# Nanobody design review: archaeal ribosomal RNA large subunit methyltransferase E

Target, ribosomal RNA large subunit methyltransferase E from Archaea: MRKHRVLGDHFYKRAKKLGYLSRAAFKLEDIQRKFRVIRKGVTVLDLGAAPGGWTQVSLGYVGKHGKVISVDLSPVKVDAPNLVKIQADITSPETIEKIKKHAEKVDVVLSDAAPHLSGIWEYDIVKHMELAEAAYNIACKLLSPGGNIVIKLFEGGEEVQAFITKVRRRFRRVSIYRTKATRKHSREMYLIGIGYSP

Starting nanobody, numbered sequentially along the chain: QVQLVESGGGSVQAGGSLRLSCAASGSISSFEAIGWYRQAPGKQRELVAAIIAGWITIYADFVKGRFTISRDNAKNTVYLQMNSLKPEDTAVYYCKALRAVSPGSDEVYEYWGQGTQVTVSS

Backbone model:
Amino acid sequence: MRKHRVLGDHFYKRAKKLGYLSRAAFKLEDIQRKFRVIRKGVTVLDLGAAPGGWTQVSLGYVGKHGKVISVDLSPVKVDAPNLVKIQADITSPETIEKIKKHAEKVDVVLSDAAPHLSGIWEYDIVKHMELAEAAYNIACKLLSPGGNIVIKLFEGGEEVQAFITKVRRRFRRVSIYRTKATRKHSREMYLIGIGYSP
Amino acid sequence: QVQLVESGGGSVQAGGSLRLSCAASGSISSFEAIGWYRQAPGKQRELVAAIIAGWITIYADFVKGRFTISRDNAKNTVYLQMNSLKPEDTAVYYCKALRAVSPGSDEVYEYWGQGTQVTVSS
């Protein structure tokens, strides 16, 4: 007898039929199918969550007995009984304490955070790295042993390679992945960390 | 065959409120998704709000906290509470539901209501 599909996959397809799927949601679905970073019943921290594409996908995979904590300066346009929404800046030192009010530790940290682009490459790349470092700092403080991360990066530079090397020291496996939804000329990629060792 | 019947539309002044209802001929707890779309003159139909798997709600960006989707399983009805209405909210509002062809199937039946007119005057 054929095994039934995972609840989160089924849920994603329903949202797609409604026409409520951003490119961001497609990206997380692709990552999840390849790496299975989210399991049923876990707690997910979704950094840079607005308007809610990754929050929506995460809720589907954790199910009703899991939990999602979303953090963004902008409103998250998703609601569920097991969703906590925190309006905060992920680069602010107070944000970790705000998250701790809702969970001591989390099982998965996700970040699709990106800055508003100025059009000045040197400034924009610094802002991208600032967000990636902030997400990693939060993960180092809140991620349970054995937990997973997904962090948006942009290809290039020694700073990005140094960051990847730093992260490799704390995870059993690290992969660099470009999703099927990534535009052809984009330097966007994702760092996937599996199995956190604090 | 499921029938969806919208009601509660009408004319209102800007800043006013309306509550739309979508009554289903069958149990709404069996739907994998149910929600509201709108179509303004000369525009494509667009999602307003939906309930997925009976417990996750989603809203279009233009809602900006003004609308609330809810359901009453005992009455087999889904509601859209629309507050702080603006002239740009003028449209025909449609109810849509998805039901799996069979348990665990990726394929769904899609059902649409007939629509109800909402007109917001300045």
């Amino acid at each position: 007898m054929r095994k039934h599909r995972v609840l989160g996959d089924h849920f994603y397809k329903r949202a797609k039929k409604l026409g409520y799927l951003s490119r961001a949601a497609f990206k997380l679905e692709d990552i999840q199918r390849k790496f299975r970073v989210i399991r049923k019943g876990v707690t997910v921290l979704d950094l840079g969550a607005a308007p809610g594409g990754w929050t929506q996908v995460s809720l589907g995979y954790v199910g009703k007995h899991g939990k999602v904590i979303s953090v963004d300066l902008s409103p998250v346009k998703v609601d569920a009984p097991n969703l906590v929404k925190i309006q905060a800046d992920i680069t602010s030192p107070e944000t970790i304490e705000k998250i701790k009010k809702h969970a001591e530790k989390v099982d998965v940290v996700l970040s699709d955070a990106a800055p508003h682009l100025s059009g000045i490459w040197e400034y924009d790349i610094v802002k991208h790295m600032e967000l990636a470092e902030a997400a990693y700092n939060i993960a180092c403080k809140l991620l349970s042993p054995g937990g997973n991360i997904v962090i948006k990066l942009f290809e290039g530079g020694e700073e990005v390679q140094a960051f990847i090397t730093k992260v490799r020291r704390r995870f059993r496996r690290v992969s660099i992945y470009r999703t099927k939804a990534t535009r052809k000329h984009s330097r966007e990629m994702y760092l996937i960390g599996i199995g956190y060792s604090p | 065959q499921v029938q969806l019947v919208e009601s509660g539309g009408g004319s209102v002044q800007a800043g006013g409120s309306l509550r739309l209802s979508c009554a289903a001929s069958g149990s709404i707890s069996s739907f994998e998704a149910i929600g509201w779309y709108r179509q303004a003159p000369g525009k494509q139909r667009e999602l307003v709000a939906a309930i997925i798997a009976g417990w996750i709600t989603i809203y279009a960006d233009f809602v900006k906290g003004r609308f609330t989707i809810s359901r009453d399983n005992a009455k087999n009805t889904v509601y859209l509470q629309m507050n702080s209405l603006k002239p740009e909210d003028t449209a025909v509002y449609y109810c849509k539901a998805l039901r799996a062809v069979s348990p665990g199937s990726d394929e769904v039946y899609e059902y649409w209501g007939q629509g109800t007119q909402v007109t917001v005057s300045s």

All structures and binding changes here are computed predictions, not laboratory measurements.

## 1. Binder position 57

The threonine 57 to methionine mutant is predicted to bind far more tightly than the starting design, which has no reliable pose. In CDR2, Met57 packs against the target's loop residue Asp79, and their backbones form a hydrogen bond. Threonine has the same backbone groups, so the longer side chain may help by settling this pairing. This mutant becomes the parent sequence.

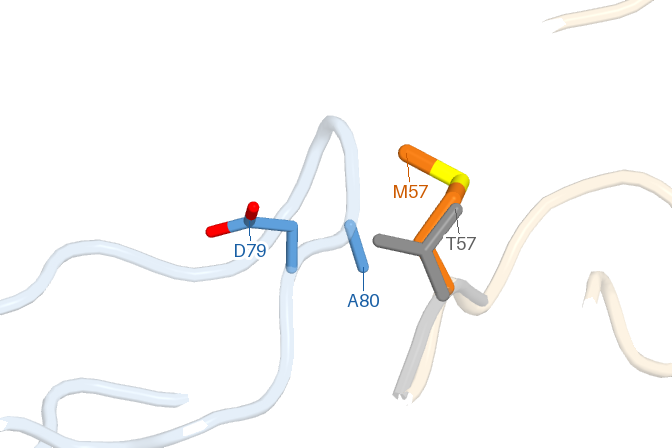
Threonine 57 to methionine beside target Asp79 and Ala80, with the old side chain gray, the new one orange and target residues blue. Throughout, dashed lines are the polar contacts of just the one model drawn; the text goes by what most predictions agree on, which may be fewer bonds.

## 2. Binder position 52

Isoleucine 52 to arginine is a predicted setback. Ile52, in CDR2, packs against the target's Phe11, Ala15 and Leu18; arginine instead hydrogen-bonds to the target's Leu18 backbone and Tyr20, also packing on the latter. The pose shifts, and binder Glu32 loses its contacts with target His10 and Arg14. In this background the losses apparently outweigh the new bonds, and the parent sequence stands.

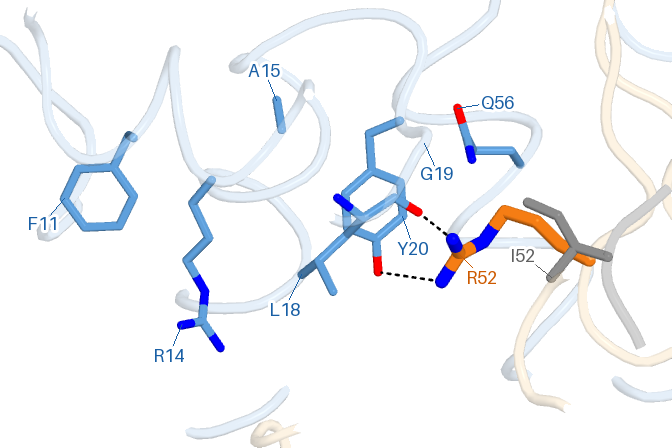
Isoleucine 52 to arginine near target Phe11, Ala15, Leu18 and Tyr20.

## 3. Binder position 50

For alanine 50 to tyrosine, the computed verdict is weaker binding. The ring packs against target Leu18, which alanine only grazes, but binder Ala53 loses target Phe11. The added bulk may displace its CDR2 neighbors, and Ala50 stays.

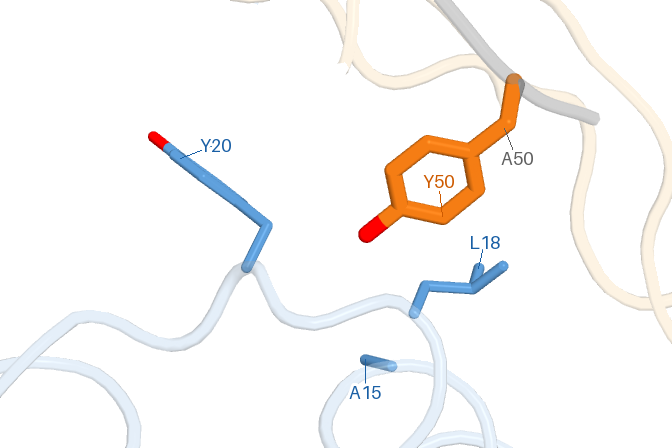
Alanine 50 to tyrosine near target Ala15, Leu18 and Tyr20.

## 4. Binder positions 52, 55, 98 and 105

With isoleucine 52 to arginine, tryptophan 55 to tyrosine, leucine 98 to serine and serine 105 to phenylalanine, the modelled complex seems more tightly bound. Arg52 again bonds to target Leu18 and Tyr20 in a shifted pose. Tyr55 gives up tryptophan's packing on target Phe11 and Pro81 but hydrogen-bonds to the target's Leu59 backbone.

In CDR3, Ser98 trades packing on target Leu18 for a hydrogen bond to the target's Lys17 backbone, while Phe105 adds packing on target Leu18, Phe26 and Glu29. Arg52 alone is unfavorable, so context evidently matters, but no single substitution can be credited. All four carry forward.

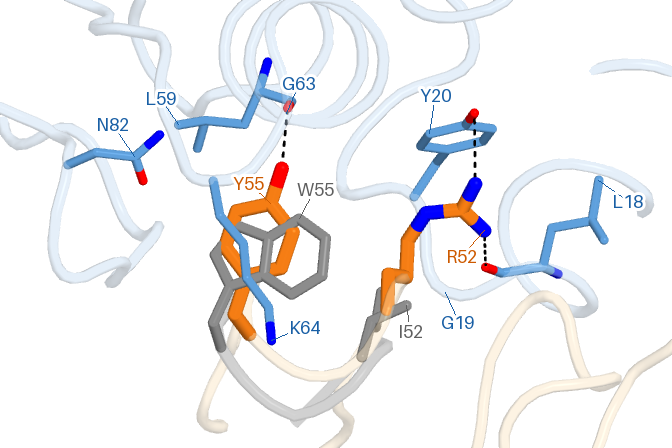
Tryptophan 55 to tyrosine and isoleucine 52 to arginine near target Leu18, Tyr20, Leu59, Gly63 and Lys64.

## 5. Binder position 108

Valine 108 to alanine sharply worsens predicted affinity. The CDR3 valine rests on the target's helical Lys17 and Leu18, and with alanine no dependable pose emerges. A lone methyl group probably covers too little of this surface, so Val108 stays.

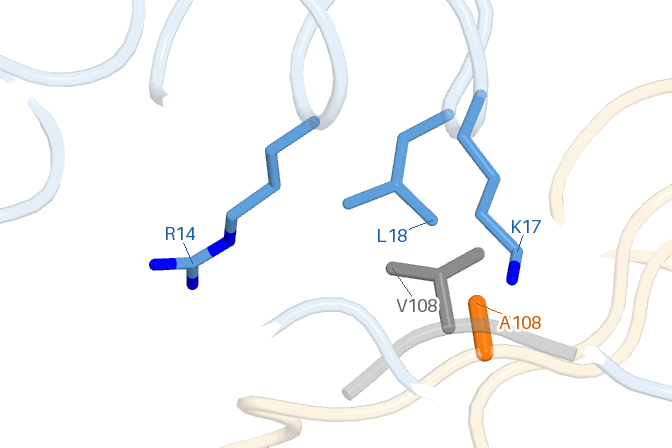
Valine 108 to alanine beside target Arg14, Lys17 and Leu18.

## 6. Binder positions 33, 52, 58 and 59

The mutant combining alanine 33 to glycine, arginine 52 to asparagine, isoleucine 58 to leucine and tyrosine 59 to arginine is predicted to bind far less tightly than the parent sequence. It docks differently: Gly33 pairs with the target's Ser118 backbone, and Leu58 meets target Glu122 and Tyr123, whereas Ile58 covers target Leu21 and Val78. Asn52 and Arg59 find no stable partner. The causes cannot be separated, and the set is dropped.

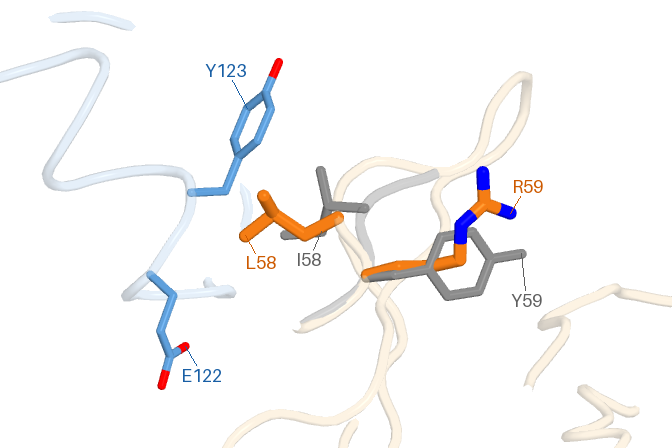
Isoleucine 58 to leucine and tyrosine 59 to arginine with target Glu122 and Tyr123, the parent overlaid on the mutant's pose.

## 7. Binder position 59

Tyrosine 59 to methionine amounts to a large predicted setback. Tyr59 only brushes target Asp79, yet the pose changes and methionine makes no lasting contact. So small a lost contact does not explain the result; the ring may support CDR2 itself. Tyr59 stays.

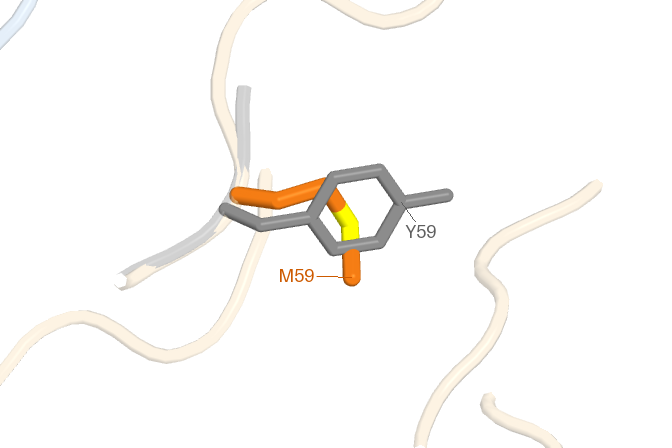
Tyrosine 59 to methionine, the parent overlaid on the mutant's pose, with no target residue near enough to draw.

## 8. Binder position 56

The computed verdict on isoleucine 56 to threonine is much weaker binding. Ile56 lies against the target's helical Gln56 and Leu59, while the mutant has no convincing pose. Threonine keeps the branching but is smaller and polar, which likely suits this patch poorly. Ile56 is retained.

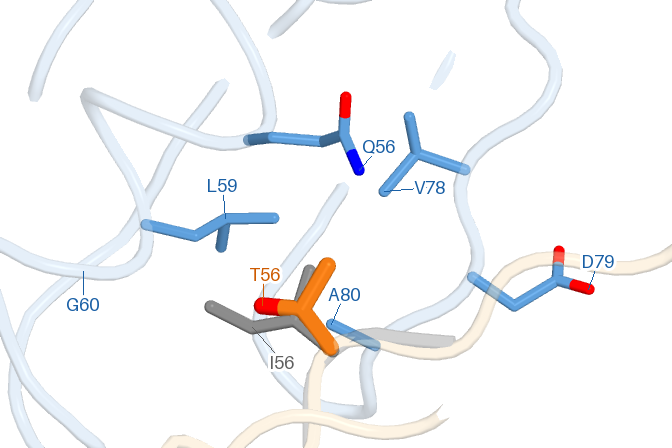
Isoleucine 56 to threonine near target Gln56, Leu59 and Val78, the mutant overlaid on the parent's pose.

## 9. Binder position 105

With phenylalanine 105 to arginine, the predicted complex looks more tightly bound. The contacts do not explain this: phenylalanine's packing disappears, arginine scarcely reaches target Arg14, and binder Asp106 loses its salt bridge to that residue. Arg105 enters the parent sequence.

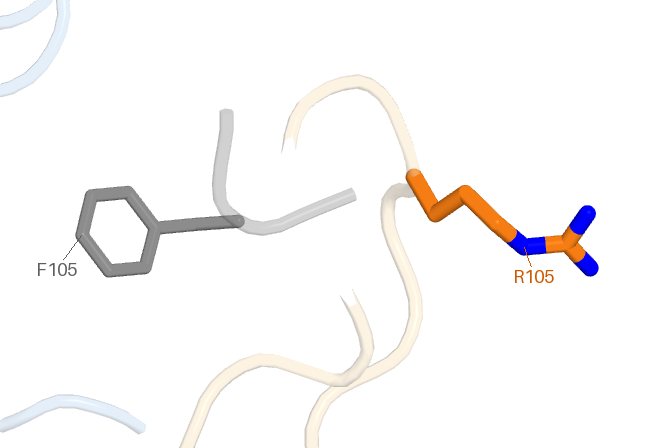
Phenylalanine 105 to arginine, the parent overlaid on the mutant's pose, with no target residue within drawing range.

## 10. Binder positions 33, 52, 56 and 98

Alanine 33 to glycine, arginine 52 to threonine, isoleucine 56 to valine and serine 98 to threonine together greatly lower predicted affinity. The nanobody moves again: Gly33, Thr52 and Thr98 contact target Ser118, and Val56 packs on target Tyr123. The hydrogen bonds from binder Arg52 and Ser98 to the target's Lys17–Tyr20 stretch are gone, and the new site apparently does not compensate. None of the four is kept.

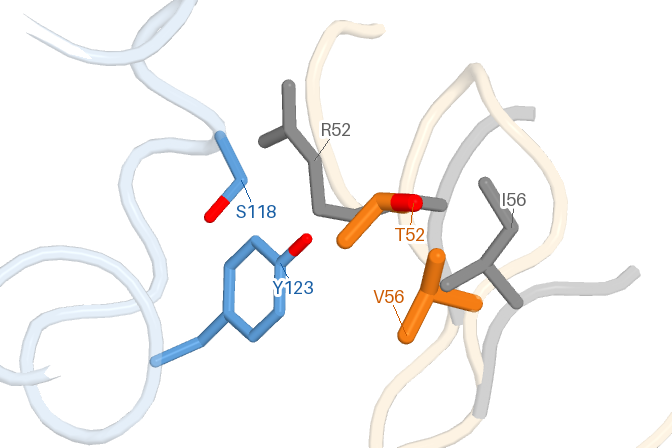
Arginine 52 to threonine and isoleucine 56 to valine with target Ser118 and Tyr123, the parent overlaid on the mutant's pose.

## 11. Binder position 106

The aspartate 106 to glycine mutant is expected to bind more tightly than the parent sequence. Aspartate packs on target His10, whereas the glycine backbone hydrogen-bonds to target Arg14. The backbone of binder Ser102 now does likewise, and binder Ala100 gains packing on target Leu18. Glycine's flexibility plausibly lets CDR3 curl around Arg14, and it carries forward.

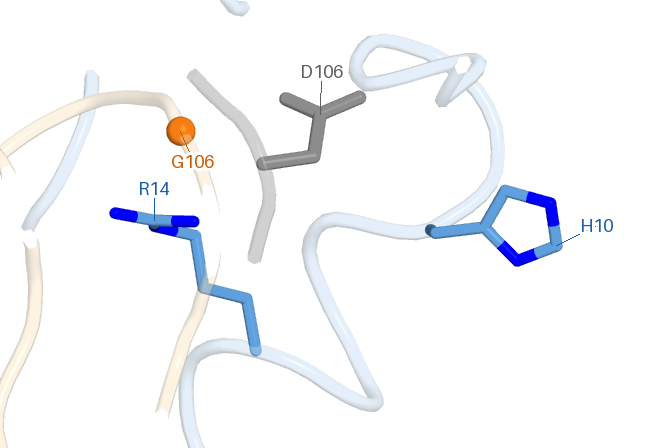
Aspartate 106 to glycine beside target His10 and Arg14.

## 12. Binder positions 52, 55, 102 and 105

Arginine 52 to serine, tyrosine 55 to tryptophan, serine 102 to tryptophan and arginine 105 to leucine add up to a major predicted setback. No trustworthy pose remains. The set removes two hydrogen-bonding CDR2 side chains and alters two CDR3 residues whose backbones hold target Arg14, so either loop could be responsible. The parent sequence is unchanged.

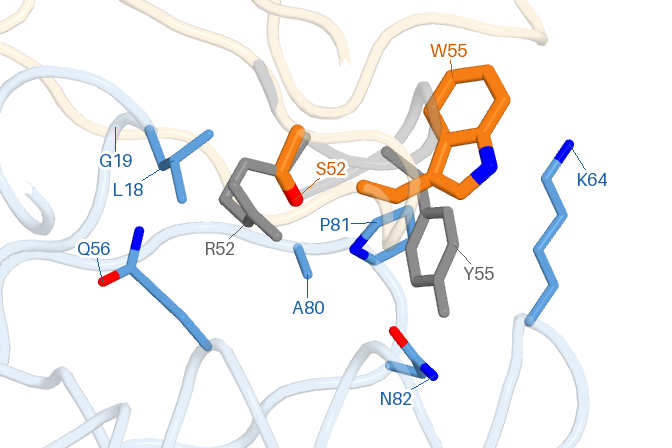
Tyrosine 55 to tryptophan and arginine 52 to serine near target Leu18, Lys64 and Pro81, the mutant overlaid on the parent's pose.

## 13. Binder position 105

For arginine 105 to phenylalanine, predicted binding holds about steady. Phenylalanine removes a positive charge near target Lys180 and packs on target Phe11, Asp30 and Lys180, without evident benefit. Both residues bond to target Arg14 through the backbone, which may matter more now that Gly106 is present. Arg105 remains.

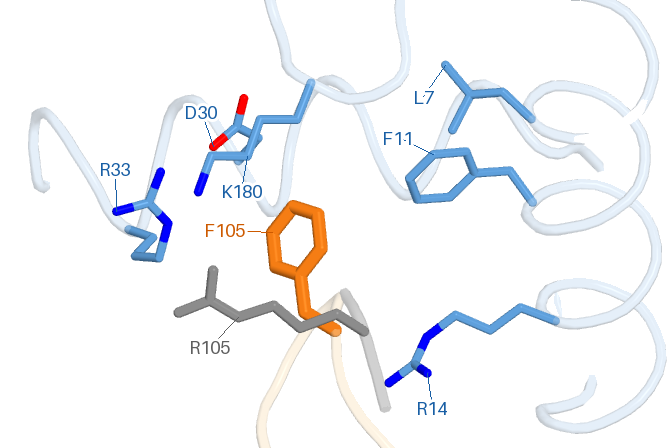
Arginine 105 to phenylalanine near target Phe11, Arg14, Asp30 and Lys180.

## 14. Binder positions 32, 104 and 105

With glutamate 32 to aspartate, glycine 104 to aspartate and arginine 105 to phenylalanine, the computed complex appears more tightly bound. In CDR1, Asp32 packs on target Leu18, which glutamate hardly reaches. Unlike the loosely contacting glycine, Asp104 forms a salt bridge with target Arg33 and backbone hydrogen bonds to target His10 and Arg14, although it lies near the target's like-charged Asp30. Phe105 settles on target Leu7, His10 and Phe11.

Phe105 alone is neutral, so the gain probably involves one or both aspartates, though neither is isolated. All three join the parent sequence.

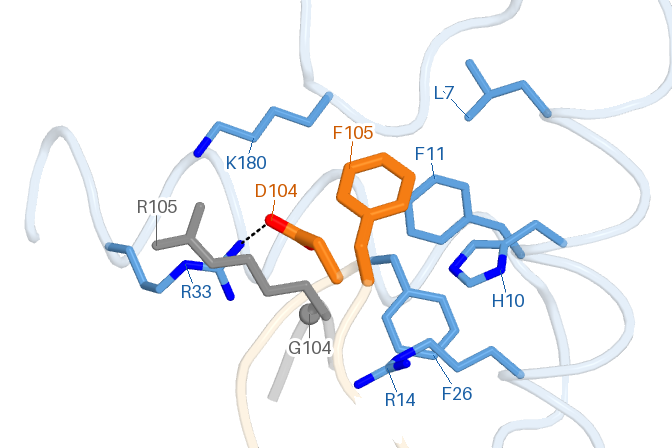
Glycine 104 to aspartate and arginine 105 to phenylalanine near target Leu7, His10, Phe11, Arg14 and Arg33.

## 15. Binder positions 32, 33 and 103

Aspartate 32 to valine, alanine 33 to isoleucine and proline 103 to aspartate reduce predicted affinity. Val32 and Ile33 still pack on target Leu18, while Asp103 trades proline's packing on target Arg33 for a backbone bond to target Arg14. Binder Tyr55 loses target Gly63 and Ala80, and binder Ile56 loses target Gln56, suggesting that the changes unsettle CDR2. The set is discarded.

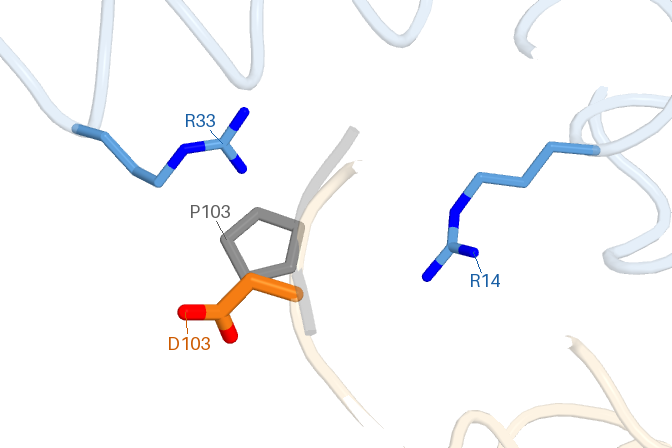
Proline 103 to aspartate beside target Arg14 and Arg33.

## 16. Binder position 100

The alanine 100 to tyrosine mutant is predicted to bind much less tightly than the parent sequence. Ala100 sits against target Leu18, and with tyrosine the pose becomes uncertain. There is probably no room for a ring, so alanine stays.

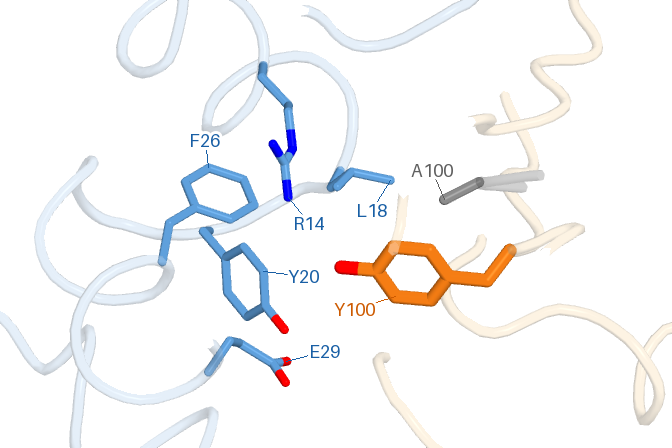
Alanine 100 to tyrosine near target Arg14, Leu18, Tyr20 and Phe26.

## 17. Binder position 52

Arginine 52 to methionine is a large setback in the predictions. Methionine packs on target Phe11, Ala15 and Leu18, as isoleucine does in the early parent, but cannot make arginine's hydrogen bonds to target Leu18 and Tyr20. Binder Tyr55 and Ile56 also lose contacts. The interface now seems to depend on Arg52, which is retained.

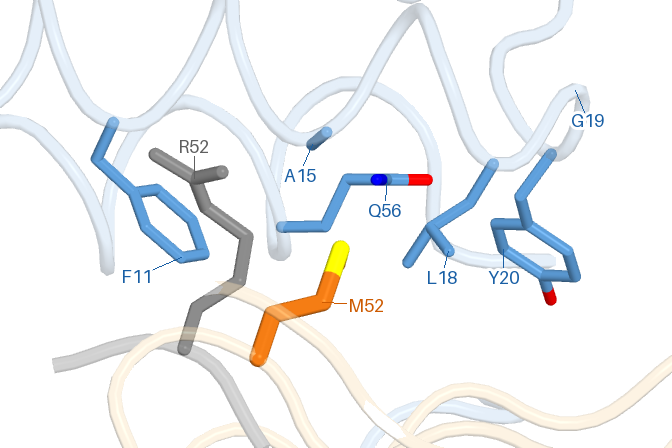
Arginine 52 to methionine near target Phe11, Ala15, Leu18 and Tyr20.

## 18. Binder position 55

The computed verdict on tyrosine 55 to phenylalanine is roughly unchanged binding. Hydrogen bonds to the target's Leu59 and Gly63 backbones disappear, but the ring packs on target Leu59, Gly63 and Lys64. The hydroxyl therefore appears dispensable, though the parent sequence keeps Tyr55.

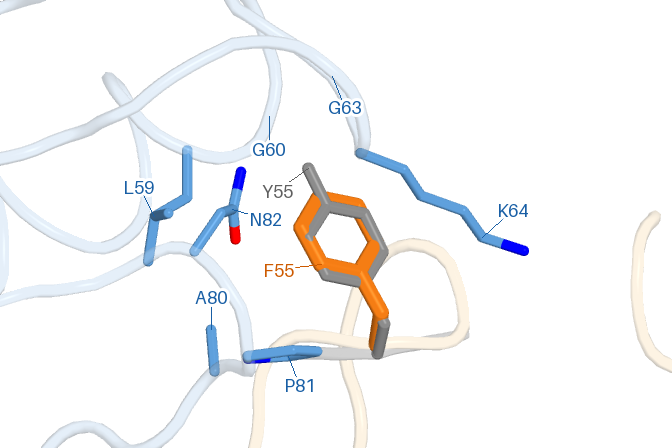
Tyrosine 55 to phenylalanine near target Leu59, Gly63, Lys64 and Ala80.

## What the predictions favor

Mutant 14 is the best overall, with a confident modelled interface and far stronger predicted binding than the start. It carries Asp32, Arg52, Tyr55, Met57, Ser98, Asp104, Phe105 and Gly106.

Final sequence: QVQLVESGGGSVQAGGSLRLSCAASGSISSFDAIGWYRQAPGKQRELVAAIRAGYIMIYADFVKGRFTISRDNAKNTVYLQMNSLKPEDTAVYYCKASRAVSPDFGEVYEYWGQGTQVTVSS

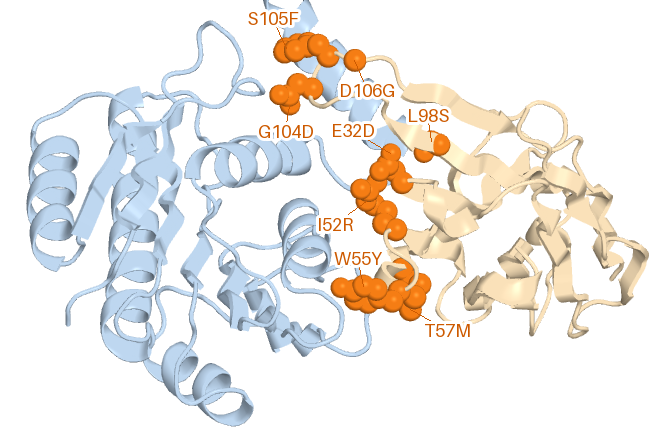
The final complex, with the target pale blue, the binder pale orange and side chains differing from the start as orange spheres.

Along the target's Leu7–Leu18 helical stretch, the predictions favor a CDR3 that offers backbone hydrogen bonds to target Arg14, helped by glycine at binder position 106. Around target Leu18, they favor small alanines at binder positions 50 and 100 and valine at 108. Binder Asp104 complements target Arg33 and binder Phe105 adds packing, though their benefit appears only within a set.

In CDR2, they favor methionine at 57 against target Asp79, hydrophobic isoleucine at 56 against target Leu59, an aromatic ring at 55 and tyrosine at 59. Arginine at 52, bonding to target Leu18 and Tyr20, is preferred only alongside the other accepted substitutions.

They disfavor tyrosine at binder positions 50 or 100, alanine at 108, threonine at 56, methionine at 52 or 59, and combinations that move the nanobody toward target Ser118 and Tyr123.